Engineer: The target is the ATP synthase F1 complex delta/epsilon subunit N-terminal domain-containing protein from Candidatus Beckwithbacteria.

Target sequence: MAEDKSKLHLIIVDPDKIIYEGDALRVFAPGKIAELALLPQHTPLYSELTAGTIKVEEVSGGNQEFKIDGGVAKIQNNELHILIGF

Starting minibinder: DKEKIKKLKEEVAKDMMKEVEKMKGKDISKTELLMILMKVLDRRGINLSKDKEFFSGFRPYFKLVYIESKIIALLKKQ

Computed backbone of the complex, before any changes:
Amino acid sequence: MAEDKSKLHLIIVDPDKIIYEGDALRVFAPGKIAELALLPQHTPLYSELTAGTIKVEEVSGGNQEFKIDGGVAKIQNNELHILIGF
Amino acid sequence: DKEKIKKLKEEVAKDMMKEVEKMKGKDISKTELLMILMKVLDRRGINLSKDKEFFSGFRPYFKLVYIESKIIALLKKQ
């Protein structure tokens, strides 16, 4: 399928289950140094996340927030994968 | 197939242990182990959004690797 370059496909997973999956216009995540702004067409990146809040601006127009105690994020090819918690 | 998924979880856990052993007894945080997991999954071509059944019940494997990493770090102090 051709990728829609105006959105990210976000999945948030702990080692046991899927916490969230959906399409987002923009995602904010708590990076080690500062809050990360993750947008469509972002260059490939792995990043450690600290305790804080993941904020999701959904394509549907909604907003979601997820409190986390830490995690890791990978963004590549308009896919944003976040592993959190245990 | 449940048996194939179980074997895949075991192989990923083994790969994670290999990465832990390369760190020669460094005390590894949970976040660092999650990074190891993410990179192992990438290396094996396991996609979080496409291979969802992998993440049903992976927590015990993750915990085992984490506990083993702590044992290795303690033994290094000899």

Analyst: All structures and binding effects here are computed predictions, not experimental measurements.

Engineer: What does Phe62→Asp do, in the binder's third helix?

Analyst: Computed binding goes down sharply. In the starting design, our template, Phe62 rests against the target's Pro15 and Phe86. With aspartate, the binder has no reliable placement on the target. A small, charged side chain is probably a poor substitute for a ring between those nonpolar partners.

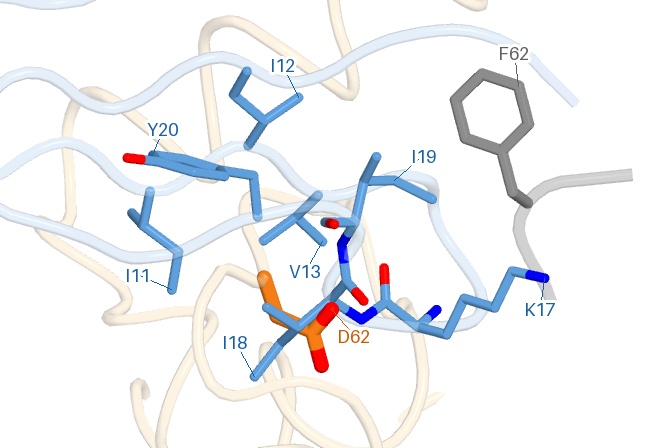
Phe62→Asp overlaid on the earlier design's pose, with the old side chain gray, the new one orange and target residues blue, including Ile11, Val13, Lys17 and Ile18. These views use one predicted model apiece and draw its polar contacts as dashes; some don't hold up in repeat predictions, and the text doesn't count them.

Engineer: How about Leu37→Ala, in the second helix?

Analyst: That mutant ranks worse. Leucine lies against the target's Leu83, which alanine hardly reaches. Other contacts go too: binder Leu48 leaves Leu83, Leu34 leaves Ile84, and Phe62 leaves Pro15. Shortening one side chain seems to loosen the surrounding hydrophobic packing.

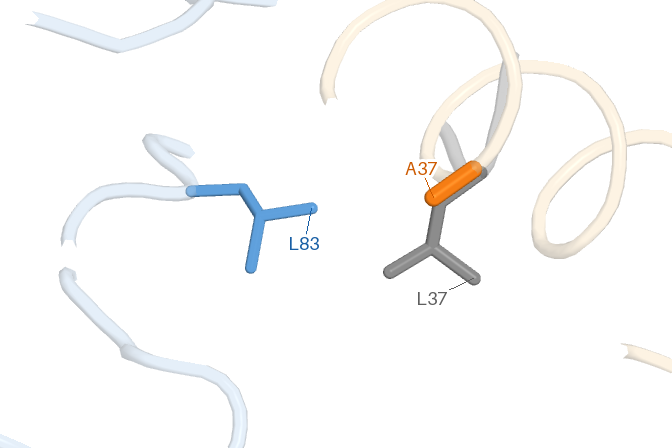
Leu37→Ala, with target Leu83.

Engineer: And Leu34→Asn + Ser49→Arg + Phe62→Trp together?

Analyst: They come out far behind in the prediction. Binder Leu34 covers the target's Val72, Leu83 and Ile84; asparagine keeps Val72 and touches Phe86 but gives up the others. Arg49 trades serine's contact with target Ile11 for His9 and a salt bridge to Glu79. Trp62 retains Phe86 but loses Pro15. Lost nonpolar contact may outweigh the new salt bridge, though no substitution can be blamed individually.

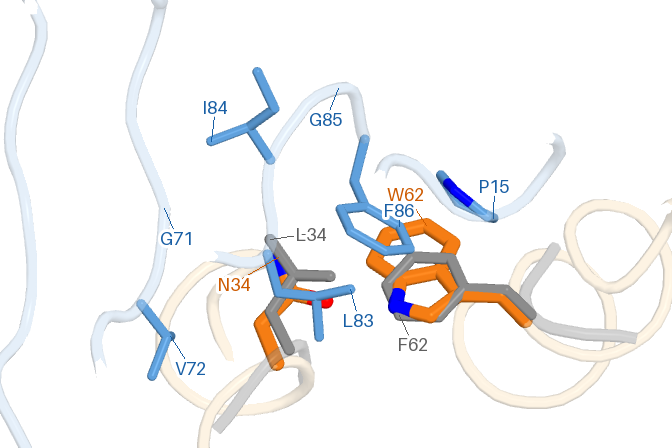
Leu34→Asn and Phe62→Trp, with target residues including Pro15, Val72, Leu83, Ile84 and Phe86.

Engineer: What happens with Lys30→Met + Lys52→Ile?

Analyst: The pair underperforms badly in silico, and no dependable bound arrangement emerges. In the template, Lys30 leans on target Phe86, while Lys52, in the binder's loop, lies along Ile18 and forms a salt bridge with Glu21. Isoleucine cannot supply that charge, which is a plausible cause, but the methionine may also contribute.

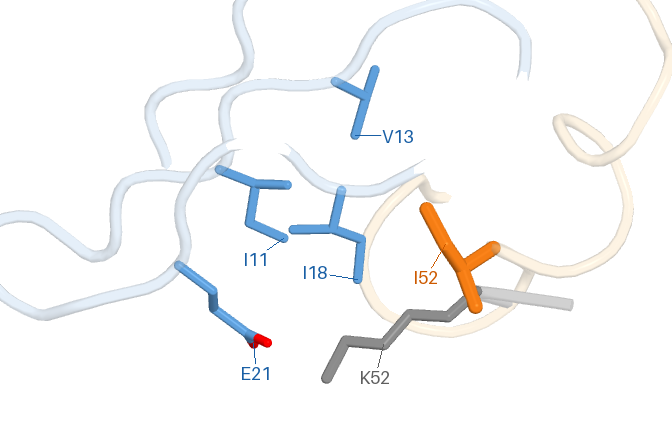
Lys52→Ile, with target Ile11, Val13, Ile18 and Glu21.

Engineer: Back in the second helix, what about Lys39→Phe?

Analyst: It is computed to be unfavorable. The lysine lies against target Tyr46, whereas phenylalanine finds no lasting partner. Binder Leu34 also loses Val72, and Arg59 loses its hydrogen bond to the backbone of target Phe86. Two aromatic rings can stack, but here the flexible lysine apparently reaches the tyrosine more easily.

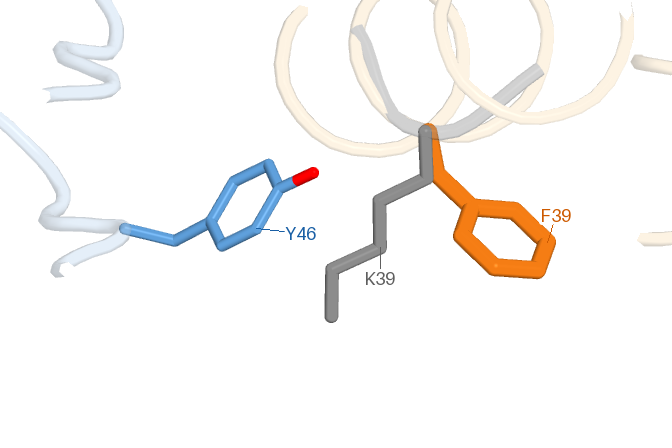
Lys39→Phe, with target Tyr46.

Engineer: How does Gly57→Met fare, just before the third helix?

Analyst: It ranks much worse. Glycine and methionine both only graze the target's Pro15 and Asp16. Binder Ser49 loses Ile11, and Arg59 shifts a hydrogen bond from the backbone of Phe86 to that of Gly85. These changes hardly explain so large a drop. Glycine may allow a loop shape that other residues resist.

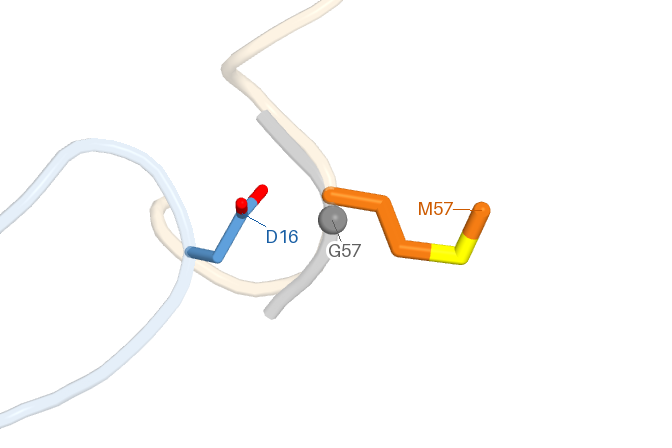
Gly57→Met, with target Asp16.

Engineer: What do you get for Lys30→Arg + Met38→Leu + Gly57→Leu?

Analyst: Computed binding falls steeply. Arg30 scarcely meets target Phe86, which the lysine lay against. Binder Met38 spans Tyr46, Val72, Lys74, His81 and Leu83, and the shorter leucine misses His81. Leu57 remains marginal to the interface. Binder Phe55 gains Phe86, but Leu34 and Leu48 lose hydrophobic contacts. Replacing Gly57 was costly by itself with methionine, so this says little about the other two substitutions.

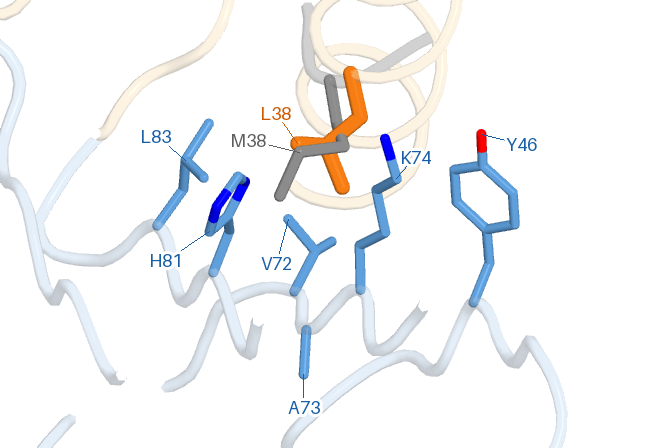
Met38→Leu, with target Tyr46, Val72, Ala73, Lys74, His81 and Leu83.

Engineer: And Leu34→Ile + Asn47→Glu + Ser49→Lys?

Analyst: This mutant lands far behind in the prediction, with its docking left uncertain. The template's Asn47 hydrogen-bonds to target Glu79, so glutamate there could bring like charges together. Isoleucine branches closer to the backbone than leucine and may fit the Val72 and Leu83 patch differently, while Lys49 replaces a small residue next to Ile11. Their effects cannot be separated.

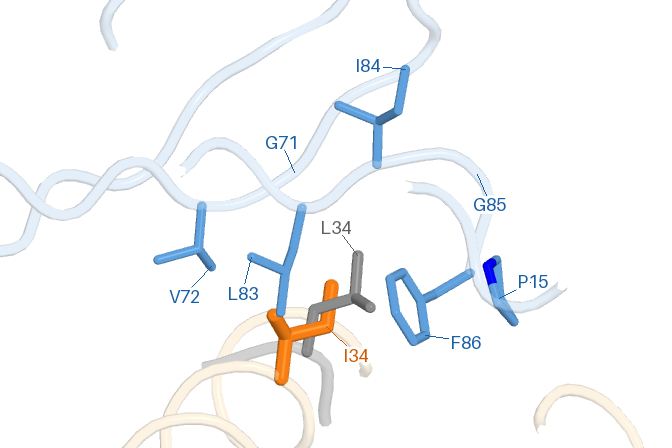
Leu34→Ile, with target residues including Val72, Leu83, Ile84 and Phe86.

Engineer: What does Thr31→Met do, near the start of the second helix?

Analyst: It is computed to be strongly unfavorable. Threonine touches target Glu48, and methionine keeps that contact while extending to Gly70 and Gly71. Meanwhile, binder Leu34 loses Ile84, Leu48 loses Val13, and Ser49 loses Ile11. The longer nonpolar side chain may nudge the binder out of position, gaining locally at a cost elsewhere.

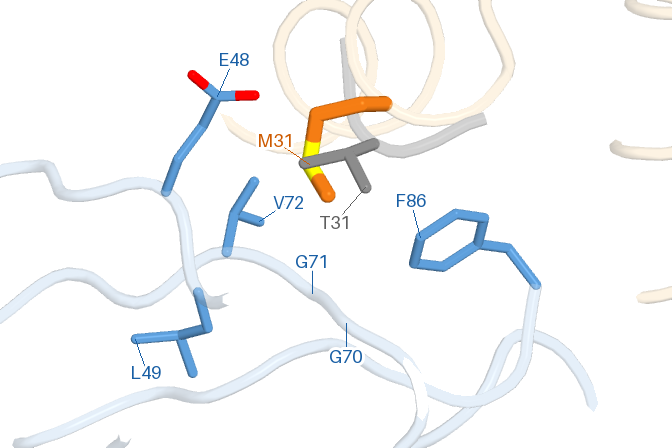
Thr31→Met, with target residues including Glu48, Gly70 and Gly71.

Engineer: How about Glu53→Ala + Phe62→Leu?

Analyst: Computed binding goes up, and this becomes the template. Loop position 53 has no persistent target contact with either residue. Leu62 keeps the target's Pro15 and Phe86, suggesting that a nonpolar side chain there need not be aromatic. Binder Tyr66 now meets Phe86, and Lys30 hydrogen-bonds to its backbone. Against that, Leu34 loses Leu83, and Phe58 and Arg59 lose backbone hydrogen bonds to Pro15. Better enclosure of Phe86 may explain the gain, but the credit belongs to the pair.

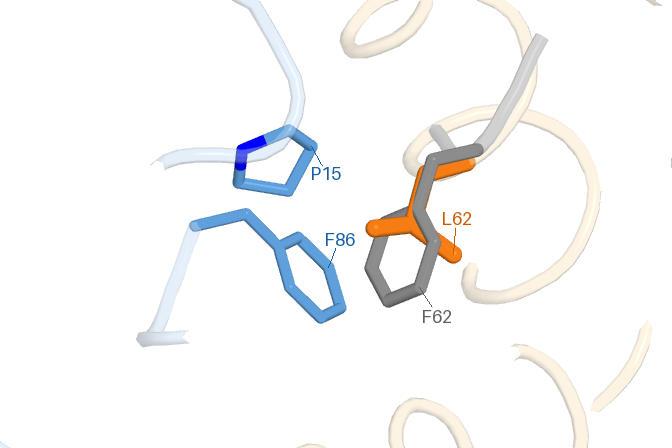
Phe62→Leu, with target Pro15 and Phe86.

Engineer: On that template, what about Leu34→Arg?

Analyst: It ranks far worse. The leucine now sits against target Val72 and Phe86. Arginine touches Gly71, Val72 and Leu83 and hydrogen-bonds to the backbone of Gly85, but leaves Phe86. Binder Leu48 loses Leu83, while Phe58 and Arg59 trade hydrogen bonds with Asp16 for ones with Pro15. The likely cost is placing a charge in a largely nonpolar patch.

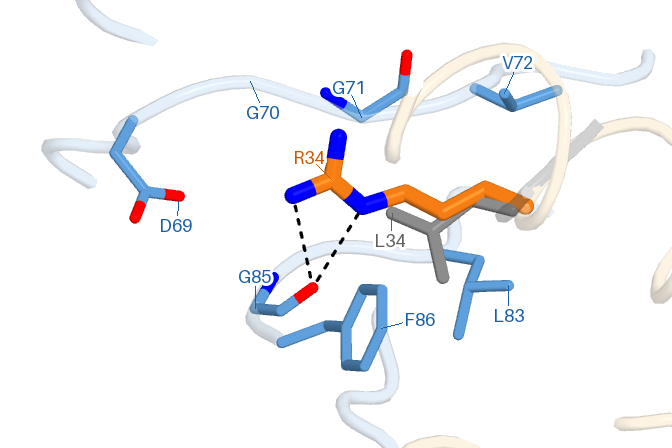
Leu34→Arg, with target residues including Gly71, Val72, Leu83, Gly85 and Phe86.

Engineer: What happens with Thr31→Asn + Leu33→Met + Leu48→Pro?

Analyst: The combination outperforms the template in silico and takes its place. Where threonine simply touched target Glu48, Asn31 hydrogen-bonds to it and to the backbones of Leu49 and Gly71. An amide can satisfy those polar groups as the earlier methionine could not. Met33 settles against Phe86, which leucine only brushed. In the loop, Pro48 keeps Ile11 and His81 but gives up Val13 and Leu83.

Elsewhere, binder Leu34 regains Leu83 and the backbone bonds to Pro15 return, though Lys30 loses its bond to Phe86. The new hydrogen bonds are an appealing explanation, but none of these substitutions appears alone.

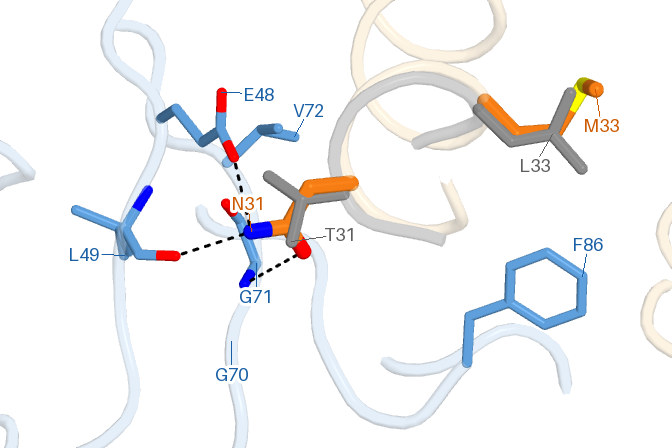
Thr31→Asn and Leu33→Met, with target residues including Glu48, Leu49, Gly71 and Phe86.

Engineer: And Lys39→Ala + Asp42→Asn, both in the second helix?

Analyst: Computed binding drops heavily, and the prediction offers no trustworthy complex. Binder Lys39 lies against target Tyr46, while Asp42 hydrogen-bonds to that tyrosine and forms a salt bridge with Lys74. Alanine lacks the reach and asparagine lacks the charge, so the pair probably undermines this whole edge of the interface.

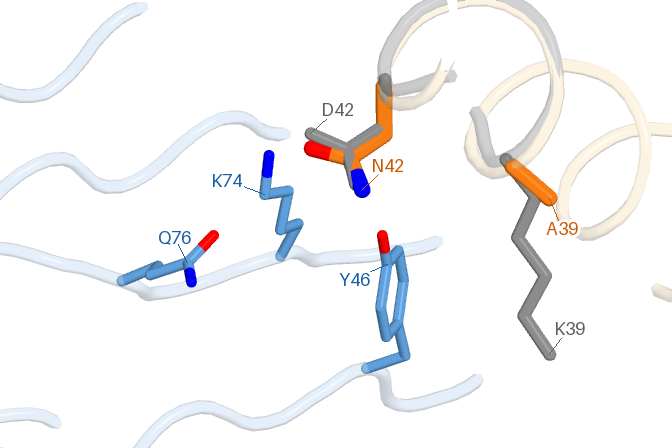
Lys39→Ala and Asp42→Asn overlaid on the earlier design's pose, with target Tyr46, Lys74 and Gln76.

Engineer: What does Leu34→Lys do?

Analyst: It comes out behind in the prediction. Lysine keeps leucine's contacts with target Val72, Leu83, Ile84 and Phe86, adds Gly71, and hydrogen-bonds to the backbone of Phe86. The contacts alone therefore don't explain the loss. As with arginine, stripping water from a charged group may cost more than a hydrogen bond repays.

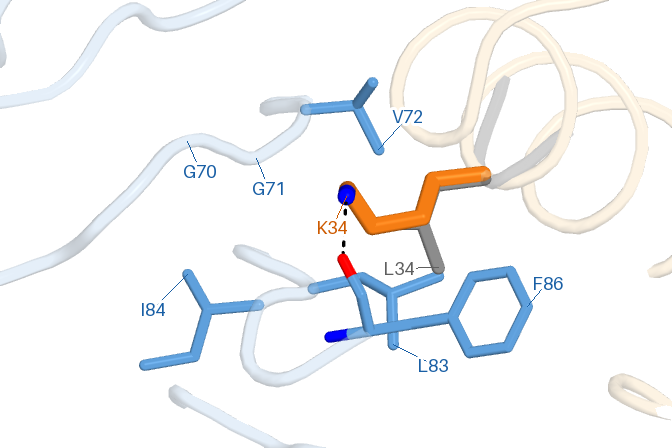
Leu34→Lys, with target residues including Gly71, Val72, Leu83, Ile84 and Phe86.

Engineer: How does Leu37→Ala fare on the current template?

Analyst: Here it underperforms by a wide margin in silico. Alanine again falls short of target Leu83, and a new contact between binder Phe58 and Pro15 does not make up for it. With Pro48 no longer covering Leu83, the design may depend more on Leu37.

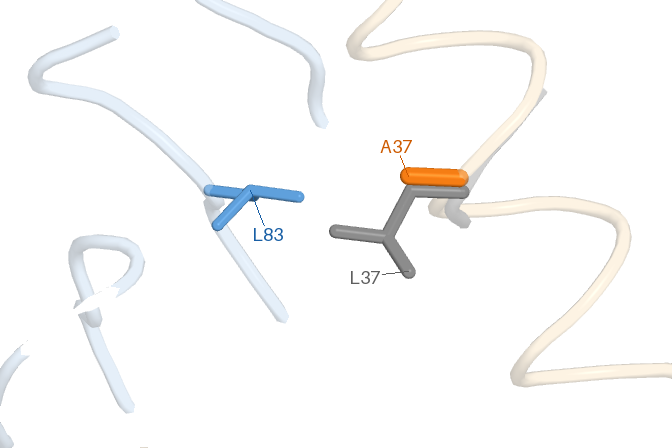
Leu37→Ala, with target Leu83.

Engineer: What about Val40→Thr, also in the second helix?

Analyst: It ranks better and is carried forward as the template. Neither residue makes sustained contact with the target, so the interface offers no explanation. Threonine has much the same shape as valine, with a hydroxyl replacing a methyl group, and any benefit may arise within the binder itself.

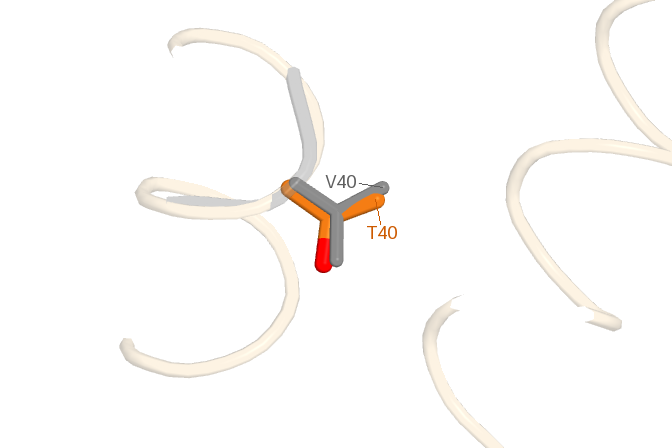
Val40→Thr, with no target residue close enough to be drawn.

Engineer: And Lys14→Glu + Leu34→Lys?

Analyst: That pair is computed to be unfavorable. Position 14, in the binder's first helix, stays clear of the target with either charge. Lys34 again keeps leucine's partners and adds Gly71 and the backbone bond to Phe86. Binder Arg59 gains a hydrogen bond to Asp16, while Ser49 loses one to Glu21. The result matches Leu34→Lys alone in direction, so the lysine is the likelier cause, and the template stays.

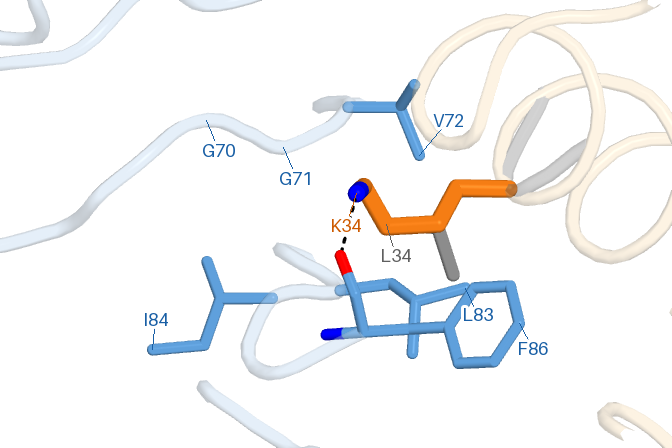
Leu34→Lys, with target residues including Val72, Leu83, Ile84 and Phe86.

Engineer: Which design is best overall?

Analyst: The one carrying Thr31→Asn + Leu33→Met + Val40→Thr + Leu48→Pro + Glu53→Ala + Phe62→Leu. It ranks far better than the starting design, and its interface is predicted with confidence.

Final sequence: DKEKIKKLKEEVAKDMMKEVEKMKGKDISKNEMLMILMKTLDRRGINPSKDKAFFSGFRPYLKLVYIESKIIALLKKQ

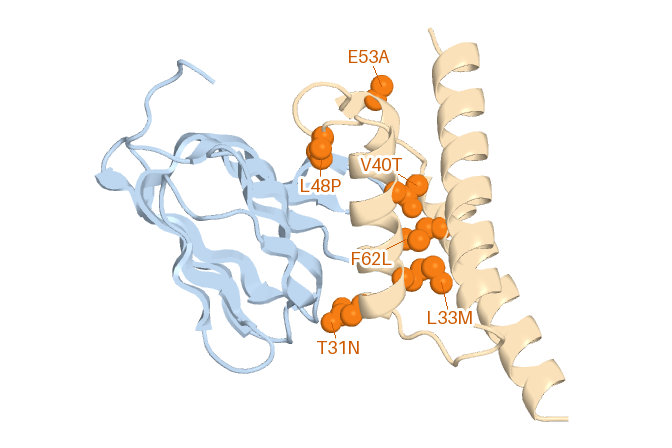
The whole final complex, with the target pale blue, the binder pale orange and the side chains that differ from the start as orange spheres.

Engineer: So what does this target want from a binder?

Analyst: The predictions favor a hydrophobic center, with binder Leu34, Met35, Leu37 and Met38 covering the target's strands around Val72 and Leu83. Leucine at 34 and 37 has the most direct support. Target Phe86 is surrounded by Lys30, Met33, Leu34, Leu62 and Tyr66, with the nonpolar residue at 62 also reaching Pro15.

Around that center, they favor matched polar partners: binder Asn31 with target Glu48 and the nearby backbone, Asp42 with Tyr46 and Lys74, Asn47 with Glu79, Lys52 with Glu21, and Arg59 with Asp14 and Asp16. Binder Lys39 rests on Tyr46, and the backbone at 55, 58 and 59 bonds to the target's Pro15 to Lys17 stretch. Most of these roles are inferred from the structures or from combined substitutions.

The predictions disfavor positive charge at binder position 34, aspartate at 62, alanine at 37, methionine at 31, phenylalanine at 39 and bulk in place of Gly57. Extra contacts are not enough when they appear to bury a charge or disturb the packing elsewhere.